# Tuning a nanobody against a PadR family regulator

The target is a PadR family transcriptional regulator from Actinomycetes, possibly a single domain of it.

Target sequence: MTTPTQAVLRVLLDGPEREHYGLELGTQAGLPSGTLYPILARLEQAGWVESRWEDPETHVHEGRPRRRYYRITPDGAEQSRAAIARAQRRRPVPGRLLRPGPVTGGGS

Starting nanobody, numbered sequentially rather than by an antibody scheme: QVQLVESGGGLVQAGGSLRLSCAASGFTLRNYLIYWYRQAPGKEREWVAAIIGLTGDTEYADSVKGRFTISRDNAKNTVYLQMNSLKPEDTAVYYCYVEDERKYWGQGTQVTVSA

Predicted starting complex, target first:
Amino acid sequence: MTTPTQAVLRVLLDGPEREHYGLELGTQAGLPSGTLYPILARLEQAGWVESRWEDPETHVHEGRPRRRYYRITPDGAEQSRAAIARAQRRRPVPGRLLRPGPVTGGGS
Amino acid sequence: QVQLVESGGGLVQAGGSLRLSCAASGFTLRNYLIYWYRQAPGKEREWVAAIIGLTGDTEYADSVKGRFTISRDNAKNTVYLQMNSLKPEDTAVYYCYVEDERKYWGQGTQVTVSA
Repeated sequence: MTTPTQAVLRVLLDGPEREHYGLELGTQAGLPSGTLYPILARLEQAGWVESRWEDPETHVHEGRPRRRYYRITPDGAEQSRAAIARAQRRRPVPGRLLRPGPVTGGGS
Repeated sequence: QVQLVESGGGLVQAGGSLRLSCAASGFTLRNYLIYWYRQAPGKEREWVAAIIGLTGDTEYADSVKGRFTISRDNAKNTVYLQMNSLKPEDTAVYYCYVEDERKYWGQGTQVTVSA
């Protein structure tokens, strides 16, 4: 699981009952739309995200383009929490045998 | 530089067909949601169709469903609107739009359907 995908999933998991507008999601995840929308499409193909078009009359009244809304599915919430946990366990740990000498972190 | 350029508009008799193109530069359309809108004289801009660049999934306004087909060619970075069984009420300027932070619209292409 990539860092951009984790960022998207964390935003969706923070509000699992809420529908998210795509550009708002991108702002919250810190991702440009050209990175965001492919992630959302892949998550939807996997069944982790569902989406719908907003009611046609709503965007006319607000004078803006029609929006697509995204929501994490119940299965997606379970699967994404597991996947994030697995990615955290697989993160490089400063190797005890592979470290270039001692690194204290706080030592000056 | 980012551009969306519509083409393929013109004058056609009712019952006829036209194919519109929207060629993009500065965007990789595969990565975006792409829309066709239209605006008739004296009317508000109306959503017509949408396509998800990556998946090819589409949606249509009820007024054009069954007559219009949105499609894309990701290799040519181009989106199309095939318009069949045209009616005088389809007369409008047609715009393509990419949902992006910059909110780019094309300049539009005129479609005129005569009775």

All structures and outcomes below were computed, and none has been tested experimentally.

## 1. E101H

The nanobody's CDR3 residue Glu101 lay against target Ser33 and hydrogen-bonded to both its side chain and its backbone. Changing it to histidine was predicted to weaken binding, so the starting design remained the running best. His101 only grazed the target's Leu23, Thr27 and Ser33, probably because its ring could not reproduce the carboxylate's hydrogen bonds in this pose.

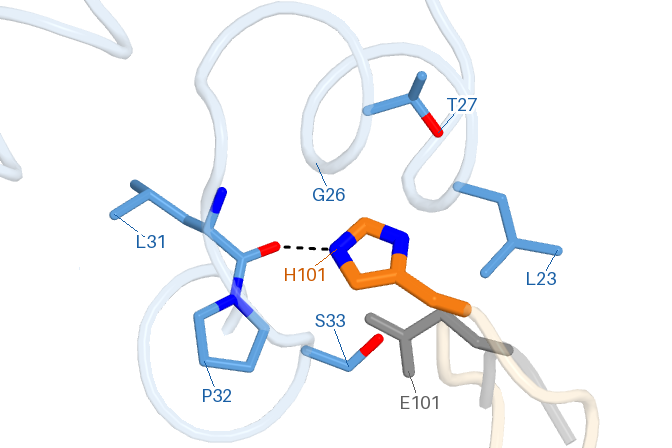
E101H near target Leu23, Thr27 and Ser33, with the old side chain in gray, the new one in orange and target residues in blue. Throughout, dashed lines are the polar contacts of just the one model drawn; some don't hold up in repeat predictions, and the text doesn't count them.

## 2. Y32S and E99D

Tyr32 in CDR1 rested on target Ser33 and Gly34, while Glu99 in CDR3 touched target Leu23 and Tyr37, hydrogen-bonding to the latter. Predicted binding weakened, and the pair was dropped. Asp99 kept those interactions and binder Leu33 picked up target Trp53, but Ser32 made no lasting contact. Losing the aromatic cover over Gly34 was a plausible cause, though neither mutation was tested alone.

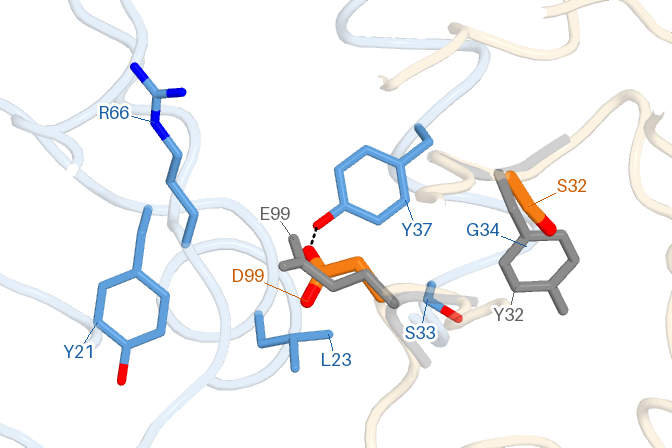
Y32S and E99D with target Leu23, Ser33, Gly34 and Tyr37.

## 3. L33Y

Leu33 in CDR1 sat against target Tyr37 and Arg68. With tyrosine there, binding was predicted to weaken sharply. The variant could not be placed reliably on the target, suggesting that a rigid aromatic ring was too bulky for the space leucine filled.

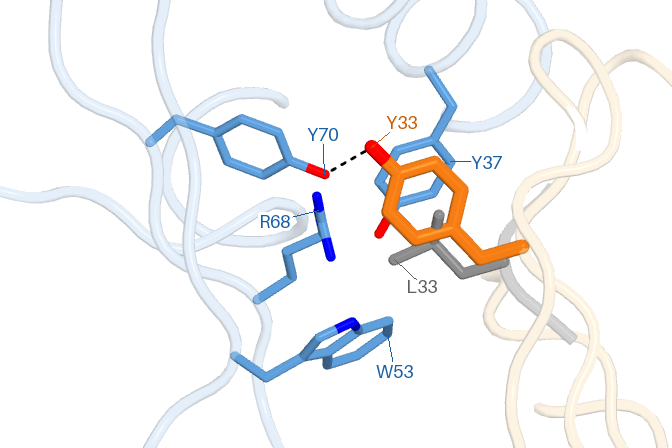
L33Y beside target Tyr37, Trp53, Arg68 and Tyr70.

## 4. Y97K and E101S

In CDR3, Tyr97 leaned on target Pro65, and Glu101 held its hydrogen bonds to target Ser33. This pair was predicted to strengthen binding and became the running best.

Lys97 had no persistent target contact and Ser101 merely brushed target Leu23, but the nanobody shifted. Its Tyr35 moved onto target Pro65, giving up Trp53 and a hydrogen bond to the Arg66 backbone, and its Leu33 left target Arg68. Framework Trp47 gained packing against target Arg64 and a backbone-to-backbone hydrogen bond with Gly63. The benefit probably came from this new seating along the target's loop, and neither mutation could be credited separately.

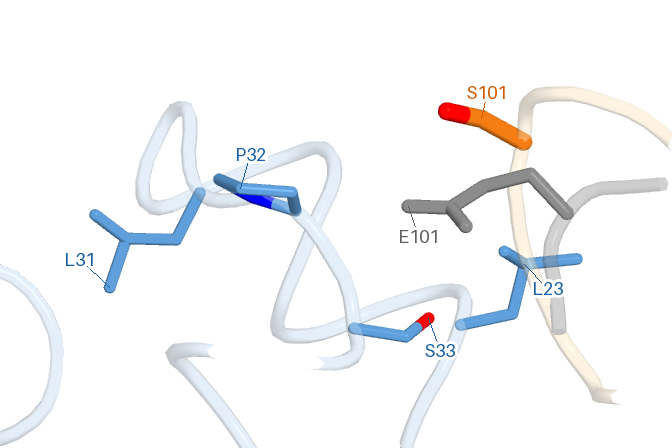
E101S near target Leu23, Pro32 and Ser33.

## 5. Y32L and L33F

These CDR1 neighbors covered the target's helical surface, Tyr32 on Ser33 and Gly34, and Leu33 on Tyr37. The model predicted much weaker binding than for the running best. No dependable pose emerged. Phenylalanine may have crowded the site as tyrosine seemed to, but removing the Tyr32 ring could also have contributed.

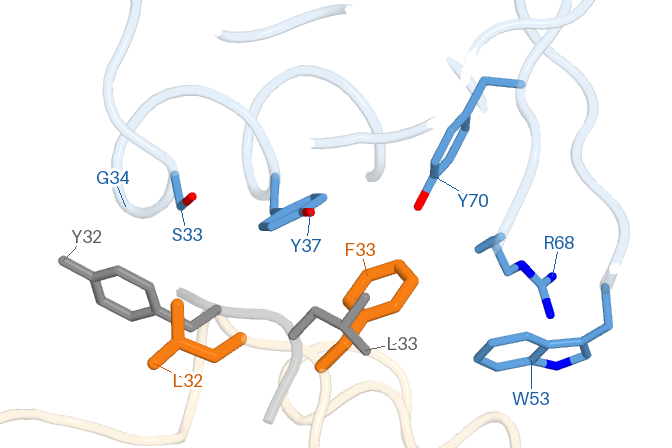
Y32L and L33F among target Ser33, Gly34, Tyr37 and Trp53.

## 6. L33I and D57E

Binder Leu33 contacted target Tyr37, and Asp57 in CDR2 lay along target Arg68 in a salt bridge. Though both mutations were conservative, together they were predicted to weaken binding greatly. Ile33 still touched target Tyr37, and Glu57 kept the salt bridge while coming near the like-charged target Glu44. Repulsion or isoleucine's different branching may have mattered, but such similar contacts did not explain so large a loss.

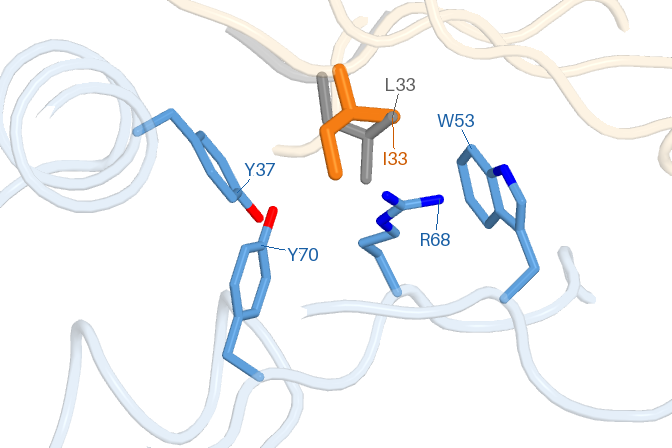
L33I next to target Tyr37, Trp53, Arg68 and Tyr70.

## 7. E59Q

Glu59 in CDR2 packed against target Trp53 and Arg66 and formed a salt bridge with that arginine. A steep drop in predicted binding followed its replacement by glutamine. The model found no convincing arrangement for the complex. Since glutamine is about the same size but neutral, the charge pairing was probably what mattered.

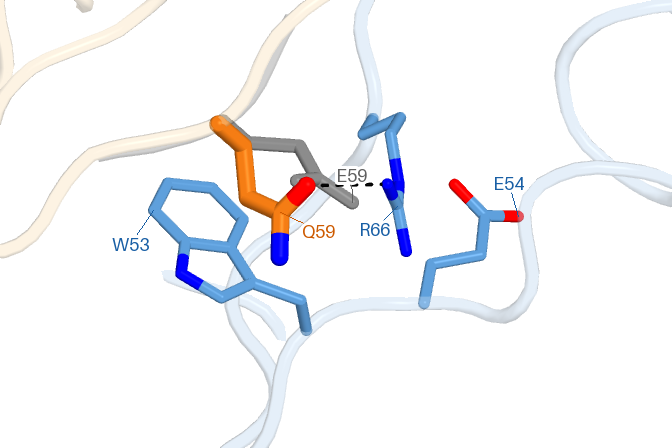
E59Q with target Trp53, Glu54 and Arg66.

## 8. Y32N and D100N

Binder Tyr32 lay over target Ser33 and Gly34, whereas Asp100 in CDR3 only skimmed target Leu23 and Ser33. The double asparagine variant was predicted to bind far more weakly. Its placement was uncertain, leaving no new contacts to interpret. Either the lost ring or the lost charge could have been responsible.

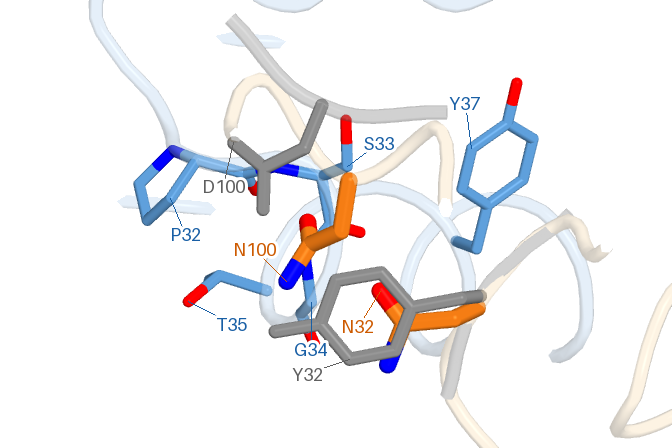
Y32N and D100N, laid onto the earlier design's pose, near target Ser33, Gly34 and Tyr37.

## 9. I52F and E99D

Ile52 in CDR2 nestled against target Trp53 and Arg68. Binder Glu99 touched target Leu23, hydrogen-bonded to Tyr37 and used its backbone to bond with Ser33. Mutating both weakened predicted binding severely, and no trustworthy pose remained. Phenylalanine may have overfilled its space, or the shorter aspartate may have fallen short in the shifted pose.

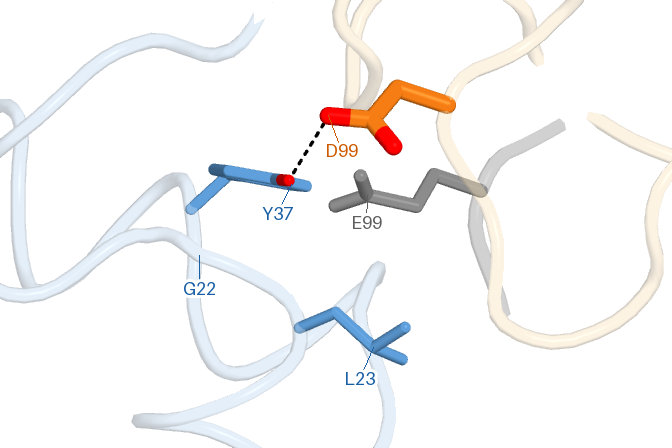
E99D beside target Gly22, Leu23 and Tyr37.

## 10. L33F and D57T

Here the mutations replaced binder Leu33, on target Tyr37, and binder Asp57, the salt-bridge partner of target Arg68. Binding was predicted to be much weaker. The nanobody had no well-defined position, perhaps because it combined a bulky ring at position 33 with a neutral threonine unable to balance the arginine.

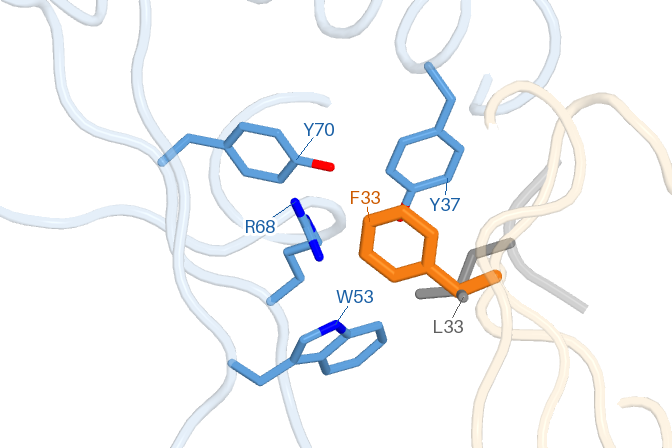
L33F among target Tyr37, Trp53, Arg68 and Tyr70.

## 11. I52M and S101F

Binder Ile52 contacted target Trp53 and Arg68, and Ser101 hardly reached target Leu23. The prediction was a large weakening of binding. Met52 kept both partners and added target Tyr37, while Phe101 found no stable contact. Binder Asp100 now packed against and hydrogen-bonded to target Ser33, and Glu99 lost its backbone bond there. The contacts gave no clear explanation, although an exposed phenylalanine or a rearranged CDR3 could have been costly.

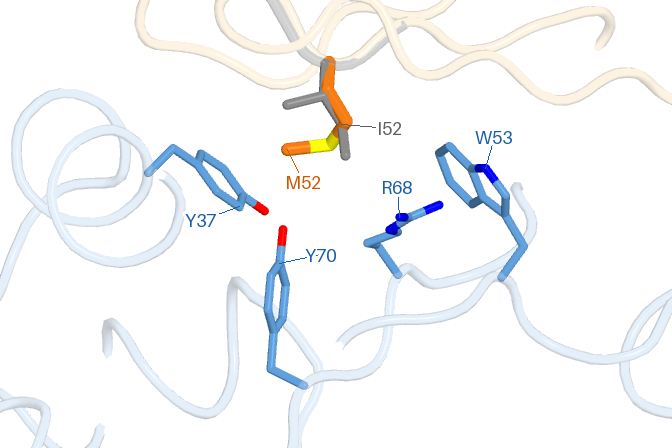
I52M with target Tyr37, Trp53, Arg68 and Tyr70.

## 12. L33D and E99L

Both original binder residues engaged target Tyr37, Leu33 by packing and Glu99 by a hydrogen bond; Glu99 also reached target Leu23 and Ser33. Exchanging their polar and nonpolar characters was predicted to weaken binding drastically. No credible pose was found. Aspartate likely suited the hydrophobic contact poorly, and a leucine side chain could not hydrogen-bond to the tyrosine.

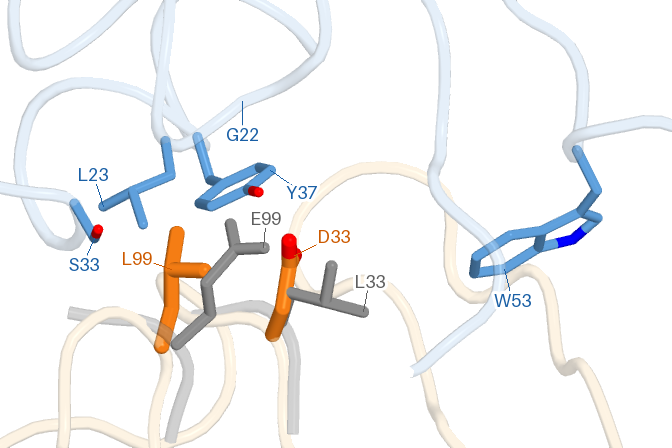
L33D and E99L, laid onto the earlier design's pose, near target Leu23, Ser33, Tyr37 and Trp53.

## 13. T55R

Thr55 in CDR2 made only glancing contact with target Ala41. Arginine here cut predicted binding heavily. With no reliable pose the cause was unclear, but a long cation might have crowded the helix or disturbed the nearby pairing of binder Asp57 with target Arg68.

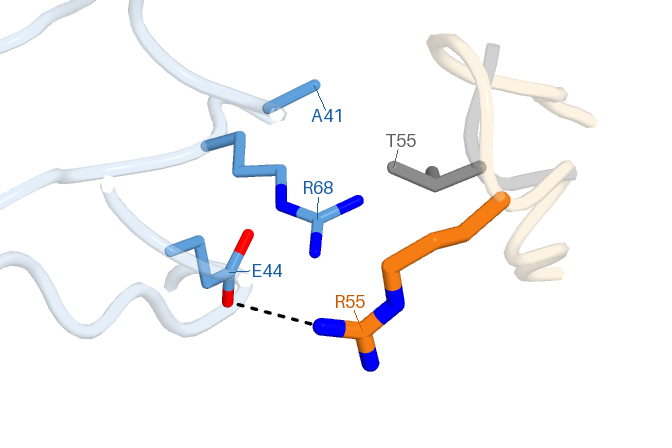
T55R near target Ala41, Glu44 and Arg68.

## 14. D100Q

Binder Asp100 sat at the fringe of target Leu23 and Ser33. The glutamine variant was predicted to bind much more weakly. It did not dock convincingly, a result the faint original contacts could not explain. Aspartate may have helped through its charge or by shaping CDR3.

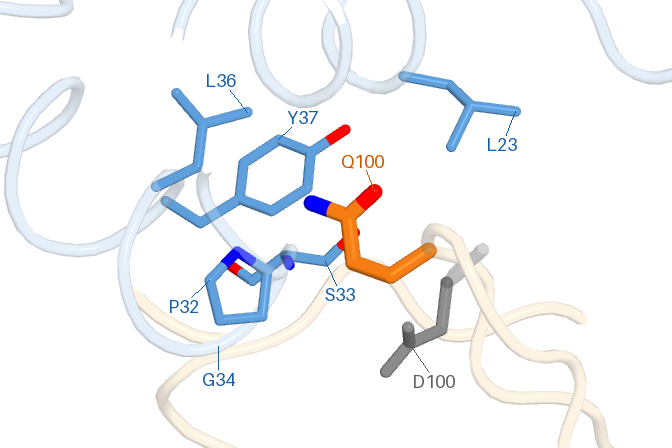
D100Q, laid onto the earlier design's pose, near target Leu23, Pro32 and Ser33.

## 15. L54V

Leu54 in CDR2 rested on Pro38 and Ala41 of a target helix. Shortening it to valine was predicted to strengthen binding, and this variant became the running best. Val54 kept Ala41 and released Pro38, while binder Thr55 settled against Ala41. The smaller side chain probably let CDR2 sit closer to the helix, even though this brought binder Asp57 near the like-charged target Glu44.

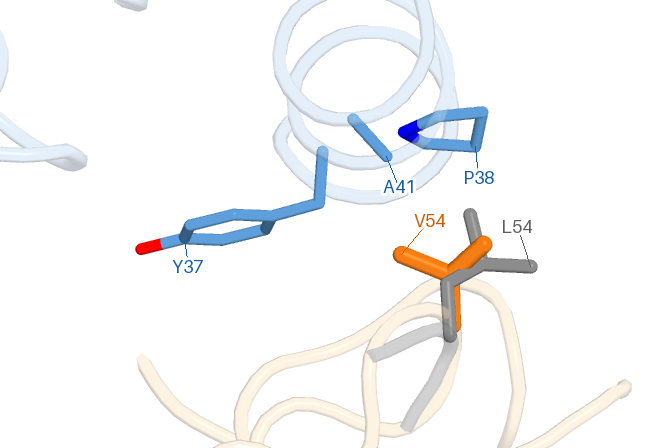
L54V beside target Tyr37, Pro38 and Ala41.

## 16. L33Y and T58V

Binder Leu33 still lay on target Tyr37, and Thr58 in CDR2 hydrogen-bonded through its backbone to target Trp53. Predicted binding fell far below that of the running best. The pose was again unresolved. L33Y alone had done the same in an earlier background, so it may have been sufficient here, leaving valine's effect unknown.

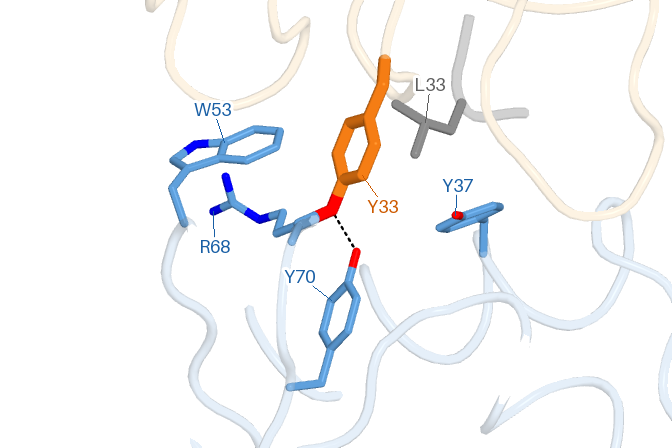
L33Y against target Tyr37, Trp53, Arg68 and Tyr70.

## The final design and what the target favors

The best design overall was variant 15, carrying L54V, Y97K and E101S. It had a confidently modelled interface and was predicted to bind far more strongly than the starting nanobody.

Final sequence: QVQLVESGGGLVQAGGSLRLSCAASGFTLRNYLIYWYRQAPGKEREWVAAIIGVTGDTEYADSVKGRFTISRDNAKNTVYLQMNSLKPEDTAVYYCKVEDSRKYWGQGTQVTVSA

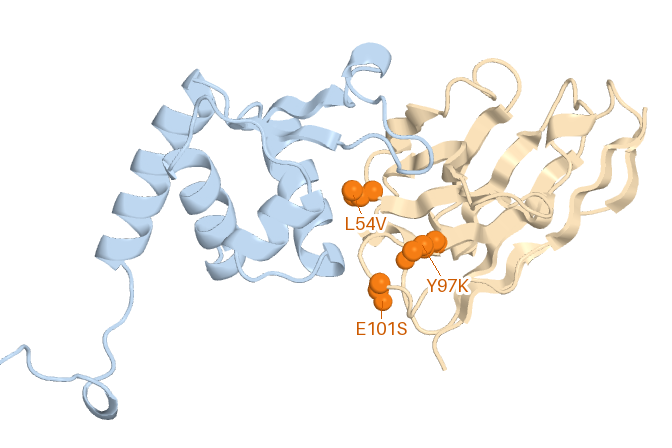
The final complex, with the target in pale blue, the nanobody in pale orange and side chains that differ from the start as orange spheres.

On the target's helices, the predictions favored keeping binder Tyr32 over Ser33 and Gly34, leucine at position 33 against Tyr37, and Glu99 hydrogen-bonded to that same tyrosine. Compact side chains, Val54 and Thr55, suited target Ala41. Binder Ile52 supplied nonpolar packing against target Trp53 and Arg68.

The target's arginines were best met with acids: binder Asp57 paired with Arg68, and Glu59 and Asp62 with Arg66. The nanobody's Tyr35, Tyr37 and Trp47 provided an aromatic surface for the target loop around Pro65, in a pose that appeared when Lys97 and Ser101 were introduced together.

The clearest things to avoid, judging by single mutations, were tyrosine at binder position 33, arginine at 55, and glutamine in place of Glu59 or Asp100. Every variant that replaced Tyr32, Ile52, Asp57 or Glu99 was also predicted to weaken binding, but each carried a second mutation, so those preferences were less certain.